The target was a sporadic carbohydrate cluster protein of the LIC12192 family, from Actinomycetota.

Target sequence: MKKLRGYIFARPFMGERAPQHVQNIILRDYCNKKGFELLLAATEYAMPDSSMILESVLDDLDSVDGVVFYSLYQLPTQSKQRSSVYSRALKSGKSLHFAVEGMSITKPSDIDSVEQCLLVKTTLDHCISKVEV

Starting nanobody, numbered sequentially: QWQLVESGGGLVQAGGSLRLSCTASGFIIGGFNSGWYRQTAGNEREWVAFIFFDGIPVYADSVKGRFTISRDNAKNTVYLQMNSLKPEDTAVYYCATNALSATGGASWGQGTPVTVSS

Modelled complex:
């Protein structure tokens, strides 16, 4: 059975705050449905834009089979930082999972779908009146 | 405008080698993740090799040990060195990058056909 490290936020994201116990329930549901063992989640610091705990999780990837995020919107906001998360996981042969969205990254072609979700959301939130032609 | 141009494909005997090139114009390819995909008739494109902006390469299991992806930022070019080619490597090879989204331009090149005869 593959073992996934949980990763949750102590801070709001997408304008909402999901309590940590709710995040853990969703992670457990995802892992149960997929047949994964959920390891105790690492909780990111409440400081805005902190990824210090995510970095620690990635430094310890050899001890797990992957990481399960509550949501893909908890990935770093900068595209270069996200690419580093992807490259570190994939180089180590590990998977990334996003419980709310039901999505995962196990190979580079999976990245496009995740990045498209992030791009659509950023575009909609930033400038609804702007028209791309 | 942003473009990707693939080259280096052709006909080669099994066991042979080819080097594919993907040259970007209009943007700096080293600032983005990029890679090679291939497509056979009647099938979806499949990833072959990928290089992240930080230079970390990853490979599909079917090509590990035979193919090497690299990037030369001075030439704005990504390469795929294909060694020990097999007939099942026959496909149209495409270069792709994640440079697109808000700036426009193509995410894919035109493709370069590779035929490996037995």
């Amino acid at each position: 059975m593959k073992k996934l490290r949980g990763y949750i936020f102590a801070r709001p994201f997408m304008g909402e705050r999901a309590p940590q116990h709710v995040q853990n329930i969703i992670l457990r549901d995802y892992c149960n449905k997929k047949g994964f063992e959920l390891l105790l989640a690492a909780t990111e610091y409440a400081m805005p834009d902190s990824s210090m705990i995510l970095e620690s999780v990635l430094d310890d990837l050899d001890s797990v089979d992957g990481v399960v995020f509550y949501s893909l919107y908890q990935l770093p906001t900068q595209s270069k930082q996200r690419s580093s998360v992807y490259s570190r996981a994939l180089k180590s042969g590990k998977s990334l999972h996003f419980a709310v969205e039901g999505m995962s990254i196990t190979k580079p072609s999976d990245i496009d779908s995740v990045e498209q979700c992030l791009l659509v959301k950023t575009t909609l939130d930033h400038c609804i009146s702007k028209v791309e032609v | 405008q942003w473009q990707l141009v693939e080259s280096g494909g052709g006909l080669v005997q099994a066991g042979g080698s080819l080097r594919l090139s993907c040259t970007a114009s209009g943007f700096i390819i080293g600032g983005f993740n990029s890679g090679w995909y291939r497509q056979t008739a009647g099938n979806e494109r499949e990833w072959v090799a990928f290089i992240f902006f930080d230079g970390i390469p990853v490979y599909a299991d079917s090509v590990k040990g035979r193919f090497t992806i690299s990037r030369d930022n001075a030439k704005n070019t990504v390469y795929l060195q294909m060694n020990s080619l097999k007939p099942e490597d026959t496909a149209v090879y495409y270069c792709a990058t994640n440079a697109l989204s808000a700036t426009g331009g193509a995410s894919w090149g035109q493709g370069t056909p590779v035929t490996v005869s037995s």

All structures and binding changes here came from computational predictions for each variant, and none was measured.

## Step 1: N33T, I56E

In the starting design, the first baseline, binder Asn33 (CDR1) hydrogen-bonded to target Ser83, and binder Ile56 (CDR2) lay against target Ser87 and Lys91. The variant's predicted binding was judged far worse. It had no reliable pose, so either the lost hydrogen bond or a charge replacing a nonpolar contact could have been responsible.

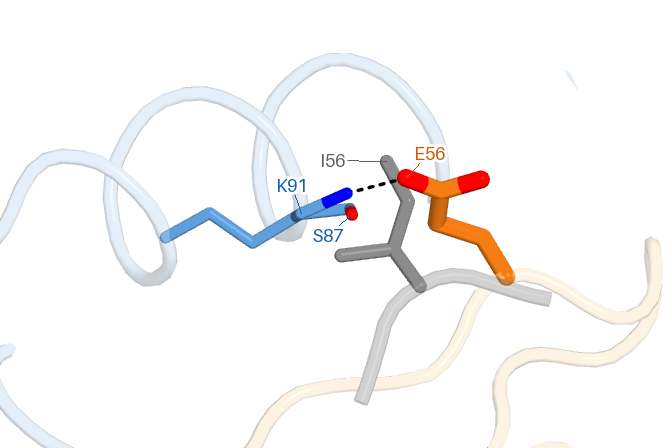
I56E near target Ser87 and Lys91, with the old side chain gray, the new one orange and target residues blue. Dashes in these pictures mark polar contacts in a single prediction; only those that persist from model to model count as bonds in the text.

## Step 2: F53K, S101T

Binder Phe53 (CDR2) rested on target Lys80 and Ser83, while binder Ser101 (CDR3) grazed target Leu119. The predicted interface was much poorer than the baseline's. The nanobody could not be placed with confidence. A lysine beside target Lys80 might have been repelled, though neither mutation was tested alone.

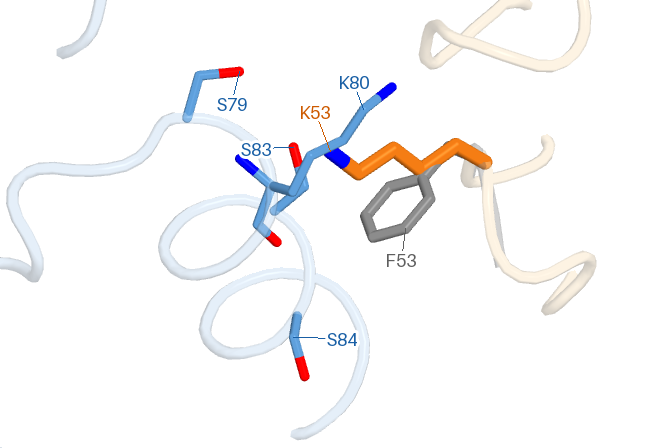
F53K laid onto the baseline's pose, near target Ser79, Lys80, Ser83 and Ser84.

## Step 3: N33S, F52A

These mutations shortened binder Asn33, the partner of target Ser83, and binder Phe52 (CDR2), which covered target Tyr86, Ser87 and Ile111. Modelled engagement with the target faded sharply. No dependable pose emerged, plausibly because alanine could not fill the space of the aromatic ring.

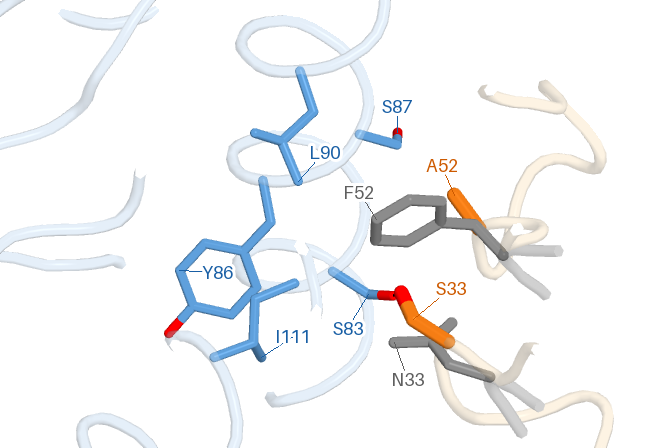
F52A and N33S near target Ser83, Tyr86, Ser87 and Ile111.

## Step 4: N33I, S101W

Hydrophobic residues replaced binder Asn33, bonded to target Ser83, and binder Ser101, at the edge of target Leu119. Against the baseline, the variant lost on predicted affinity. Its placement was uncertain. Tryptophan may have been too bulky, but this step could not separate the mutations.

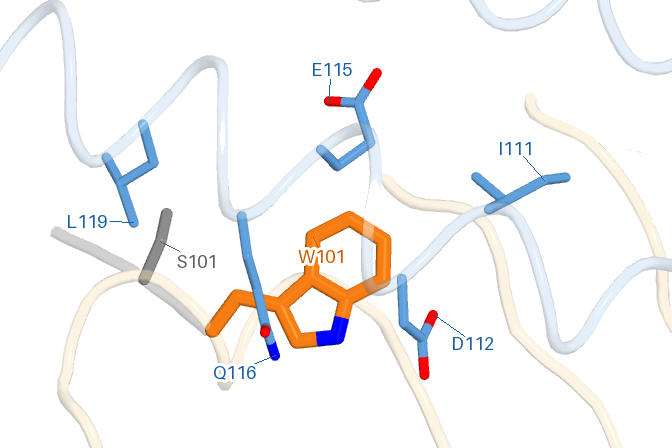
S101W near target Glu115, Gln116 and Leu119.

## Step 5: V58P, S101K

Binder Val58 (CDR2) sat among target Leu90, Lys91 and Pro108, and binder Ser101 brushed target Leu119. Computed binding was judged far weaker, with no trustworthy pose. Proline may have distorted the strand at position 58, although the lysine could also have contributed.

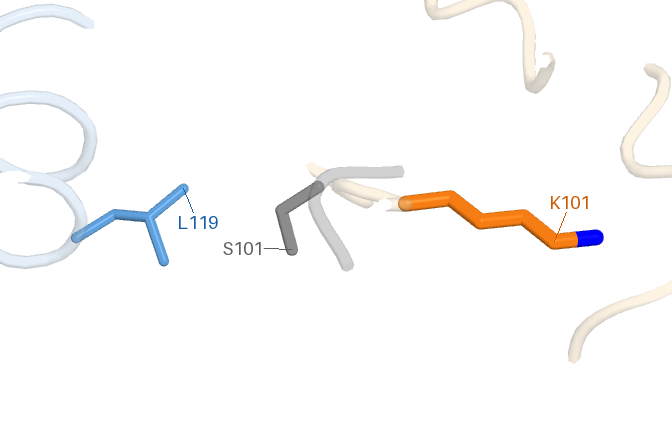
S101K near target Leu119.

## Step 6: F53L, N98I

Binder Phe53 contacted target Lys80 and Ser83, whereas binder Asn98 (CDR3) had no lasting target contact. The predicted interface was better than the baseline's, and both mutations were carried forward.

Leu53 kept only target Ser83, while Ile98 reached target Pro108 and Ile111. Binder framework Tyr37 also settled against target Ser109. Covering more nonpolar surface was a plausible source of the gain, but neither mutation was isolated.

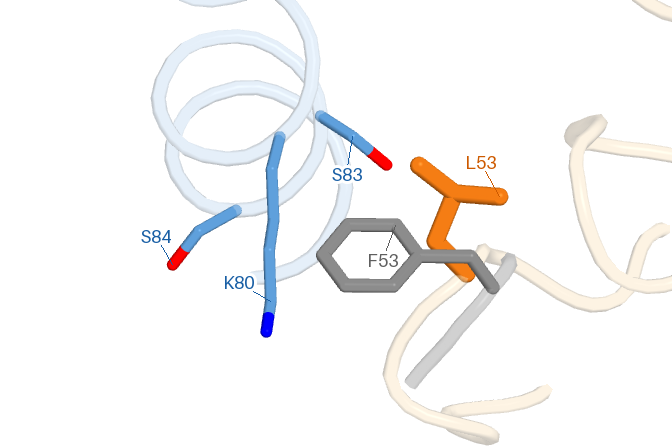
F53L near target Lys80, Ser83 and Ser84.

## Step 7: N33H, A102N

Binder Asn33 still hydrogen-bonded to target Ser83, and binder Ala102 (CDR3) had no consistent partner. Predicted engagement fell steeply. No reliable pose was found. Histidine's rigid, polar ring may have fitted poorly at position 33, but there were no contacts to confirm this.

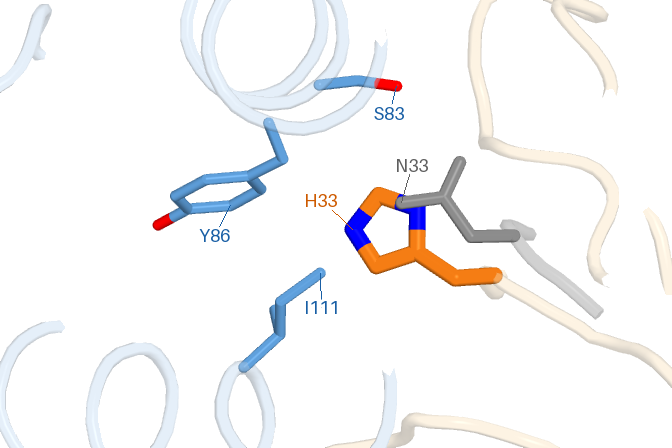
N33H near target Ser83, Tyr86 and Ile111.

## Step 8: F52D, D54S

Binder Phe52 lay over target Tyr86, Ser87 and Ile111, and binder Asp54 (CDR2) hydrogen-bonded to that same serine. The variant lost to the baseline on predicted affinity.

Asp52 took over the bond to target Ser87, and Ser54 only skimmed target Lys80. Binder Phe50 and Leu53 gained contacts, but binder Tyr37 and Ile56 lost target Ser109 and Lys91, respectively. Apparently a relocated hydrogen bond could not make up for the missing aromatic cover.

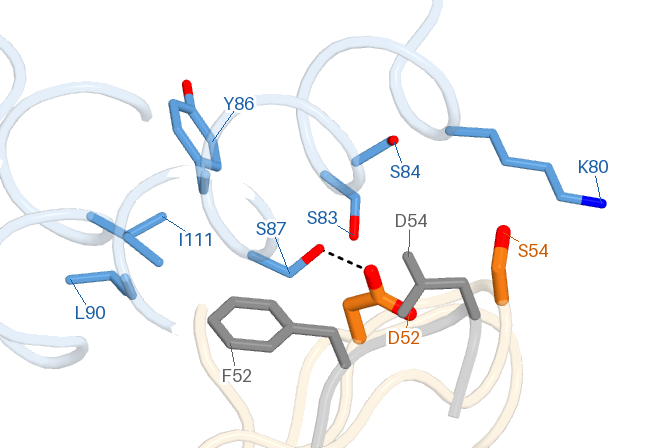
F52D and D54S near target Lys80, Tyr86, Ser87 and Ile111.

## Step 9: P57T, T103P

Neither Pro57 (CDR2) nor Thr103 (CDR3) of the binder touched the target consistently. The variant's predicted binding was judged better, and it became the baseline.

The backbone of Thr57 hydrogen-bonded to target Lys91, and Pro103 leaned on target Leu119. Removing one proline may have freed the CDR2 backbone, while adding another may have steadied CDR3. Their separate shares remained unknown.

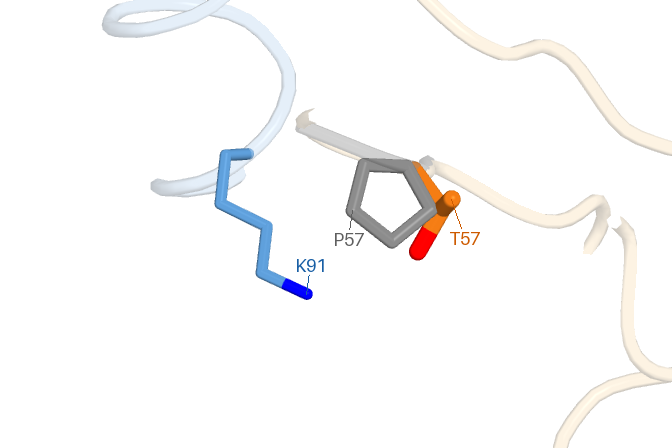
P57T near target Lys91.

## Step 10: D54L, V58F

Binder Asp54 bonded to target Ser87, and binder Val58 nestled against target Leu90, Lys91 and Pro108. The computed interface was far worse than the baseline's. No convincing pose remained. Leucine's side chain could not form the hydrogen bond, and phenylalanine may have overfilled the valine's space.

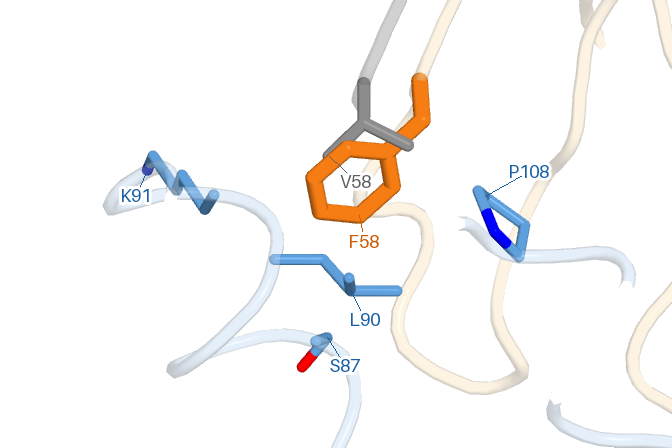
V58F near target Leu90, Lys91 and Pro108.

## Step 11: G105R, A106H

In the binder's CDR3, Gly105 lightly touched target Asp112 and Gln116, and its neighbour Ala106 just reached that aspartate. Modelled engagement weakened.

Arg105 found no stable partner despite the nearby acid, and His106 still only grazed target Asp112. Binder Pro103 gained target Glu115 and Gln116, but binder Leu53 left target Ser83, and binder Ser101 lost a hydrogen bond to target Arg82. The larger residues probably shifted the loop.

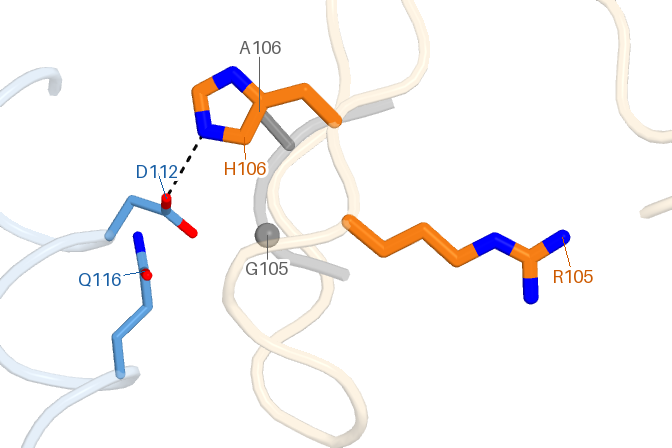
G105R and A106H near target Asp112 and Gln116.

## Step 12: N33I, A106T

Binder Asn33 held its bond to target Ser83, and binder Ala106 made marginal contact with target Asp112. The variant beat the baseline on predicted affinity, and both mutations were kept.

Ile33 traded the hydrogen bond for packing against target Ile111, and Thr106 hydrogen-bonded to target Asp112. Each seemed well matched, a hydrocarbon to a hydrocarbon and a hydroxyl to an acid. The loss with N33I in step 4 may therefore have reflected S101W or the earlier background.

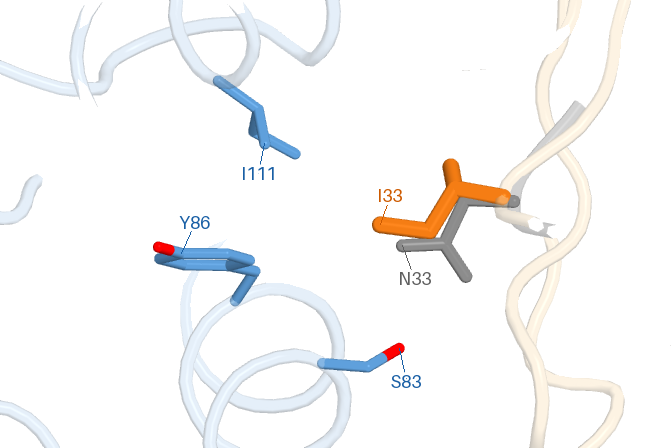
N33I near target Ser83, Tyr86 and Ile111.

## Step 13: L53M, D54Y

Binder Leu53 rested on target Ser83, and binder Asp54 bonded to target Ser87. Predicted binding was judged much worse. Met53 scarcely reached target Ser83, and Tyr54 lay against target Lys80 without the old bond. As in steps 8 and 10, the loss may have reflected a need for Asp54, though it was never replaced alone.

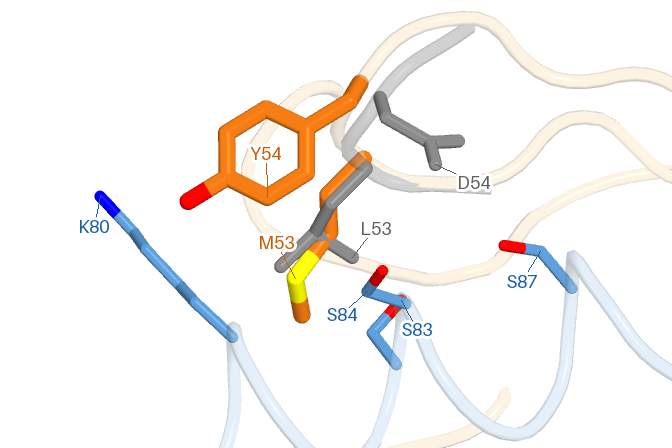
L53M and D54Y near target Lys80, Ser83 and Ser87.

## Step 14: I56W, A102R

Binder Ile56 contacted target Ser87 and Lys91, while binder Ala102 now brushed target Gln116 and Leu119. The predicted interface fell far below the baseline's.

Trp56 added target Leu90, and Arg102 made no lasting contact. Binder Trp47 and Ile98 picked up contacts, but binder Tyr37, Trp47 and Phe52 lost target Ser109, Lys107 and Tyr86, respectively. The added bulk may have nudged the nanobody out of position.

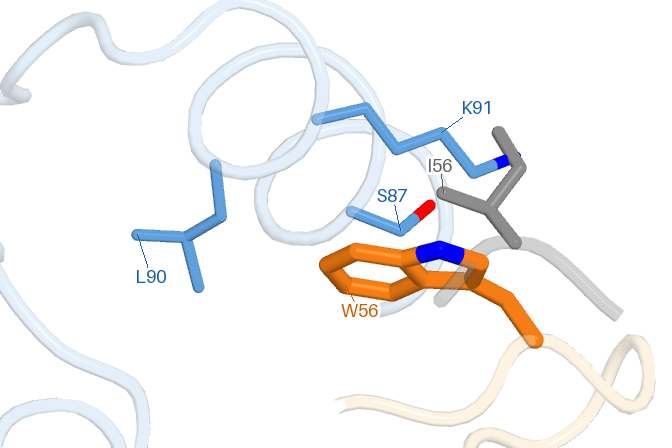
I56W near target Ser87, Leu90 and Lys91.

## Step 15: V58M, I98F

Binder Val58 touched target Leu90, Lys91 and Pro108, and binder Ile98 now lay on target Ile111 and Asp112. The variant lost heavily on predicted affinity. Both new residues kept the same partners, and binder Trp47 gained target Ser109, so the contacts did not explain the drop. Crowding was one possibility.

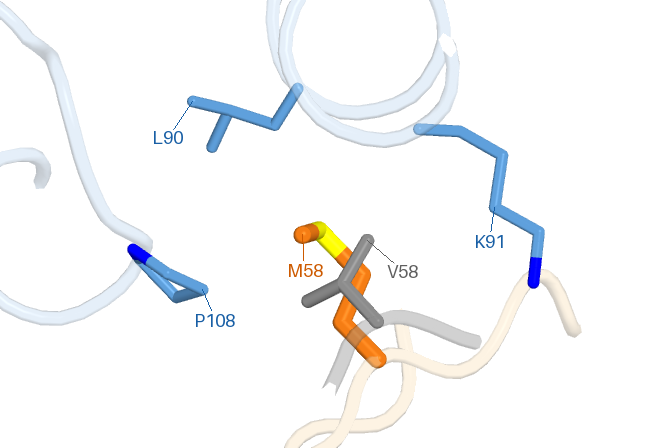
V58M near target Leu90, Lys91 and Pro108.

## Final design

The best design came from step 12 and carried N33I, F53L, P57T, N98I, T103P and A106T. It was predicted to bind far better than the start, with a confidently modelled interface.

Final sequence: QWQLVESGGGLVQAGGSLRLSCTASGFIIGGFISGWYRQTAGNEREWVAFIFLDGITVYADSVKGRFTISRDNAKNTVYLQMNSLKPEDTAVYYCATIALSAPGGTSWGQGTPVTVSS

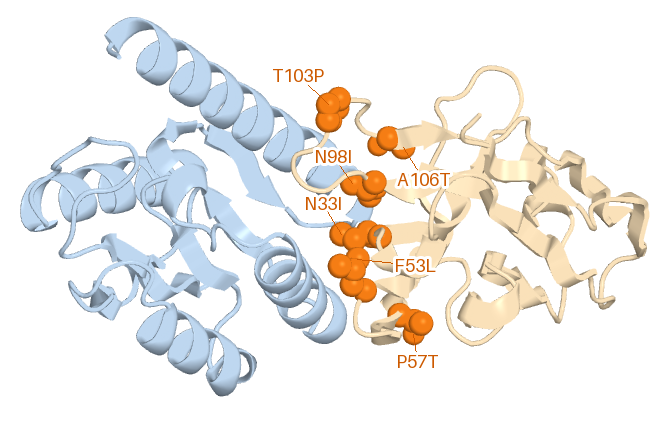
The final complex, with the target pale blue, the binder pale orange and side chains changed from the start as orange spheres.

## What the predictions favored

The predictions favored hydrophobic cover around target Ile111 and Pro108, supplied by binder Ile33, Trp47, Phe50, Phe52, Val58 and Ile98, with binder Tyr37 on target Ser109. An aromatic ring suited binder position 52, while medium-sized aliphatic side chains suited 33, 53, 56, 58 and 98.

Hydrogen bonds surrounded this patch. Binder Asp54 paired with target Ser87, the binder's Thr57 backbone with target Lys91, binder Ser101 with target Arg82 and Glu115, and binder Thr106 with target Asp112. Short polar residues were favored at these positions.

Because mutations came in pairs, individual blame stayed tentative. Still, the predictions disfavored variants that removed binder Phe52 or Asp54, put a charge at 53 or 56, enlarged 56, 58 or Ile98, or placed long side chains at 101, 102 or 105.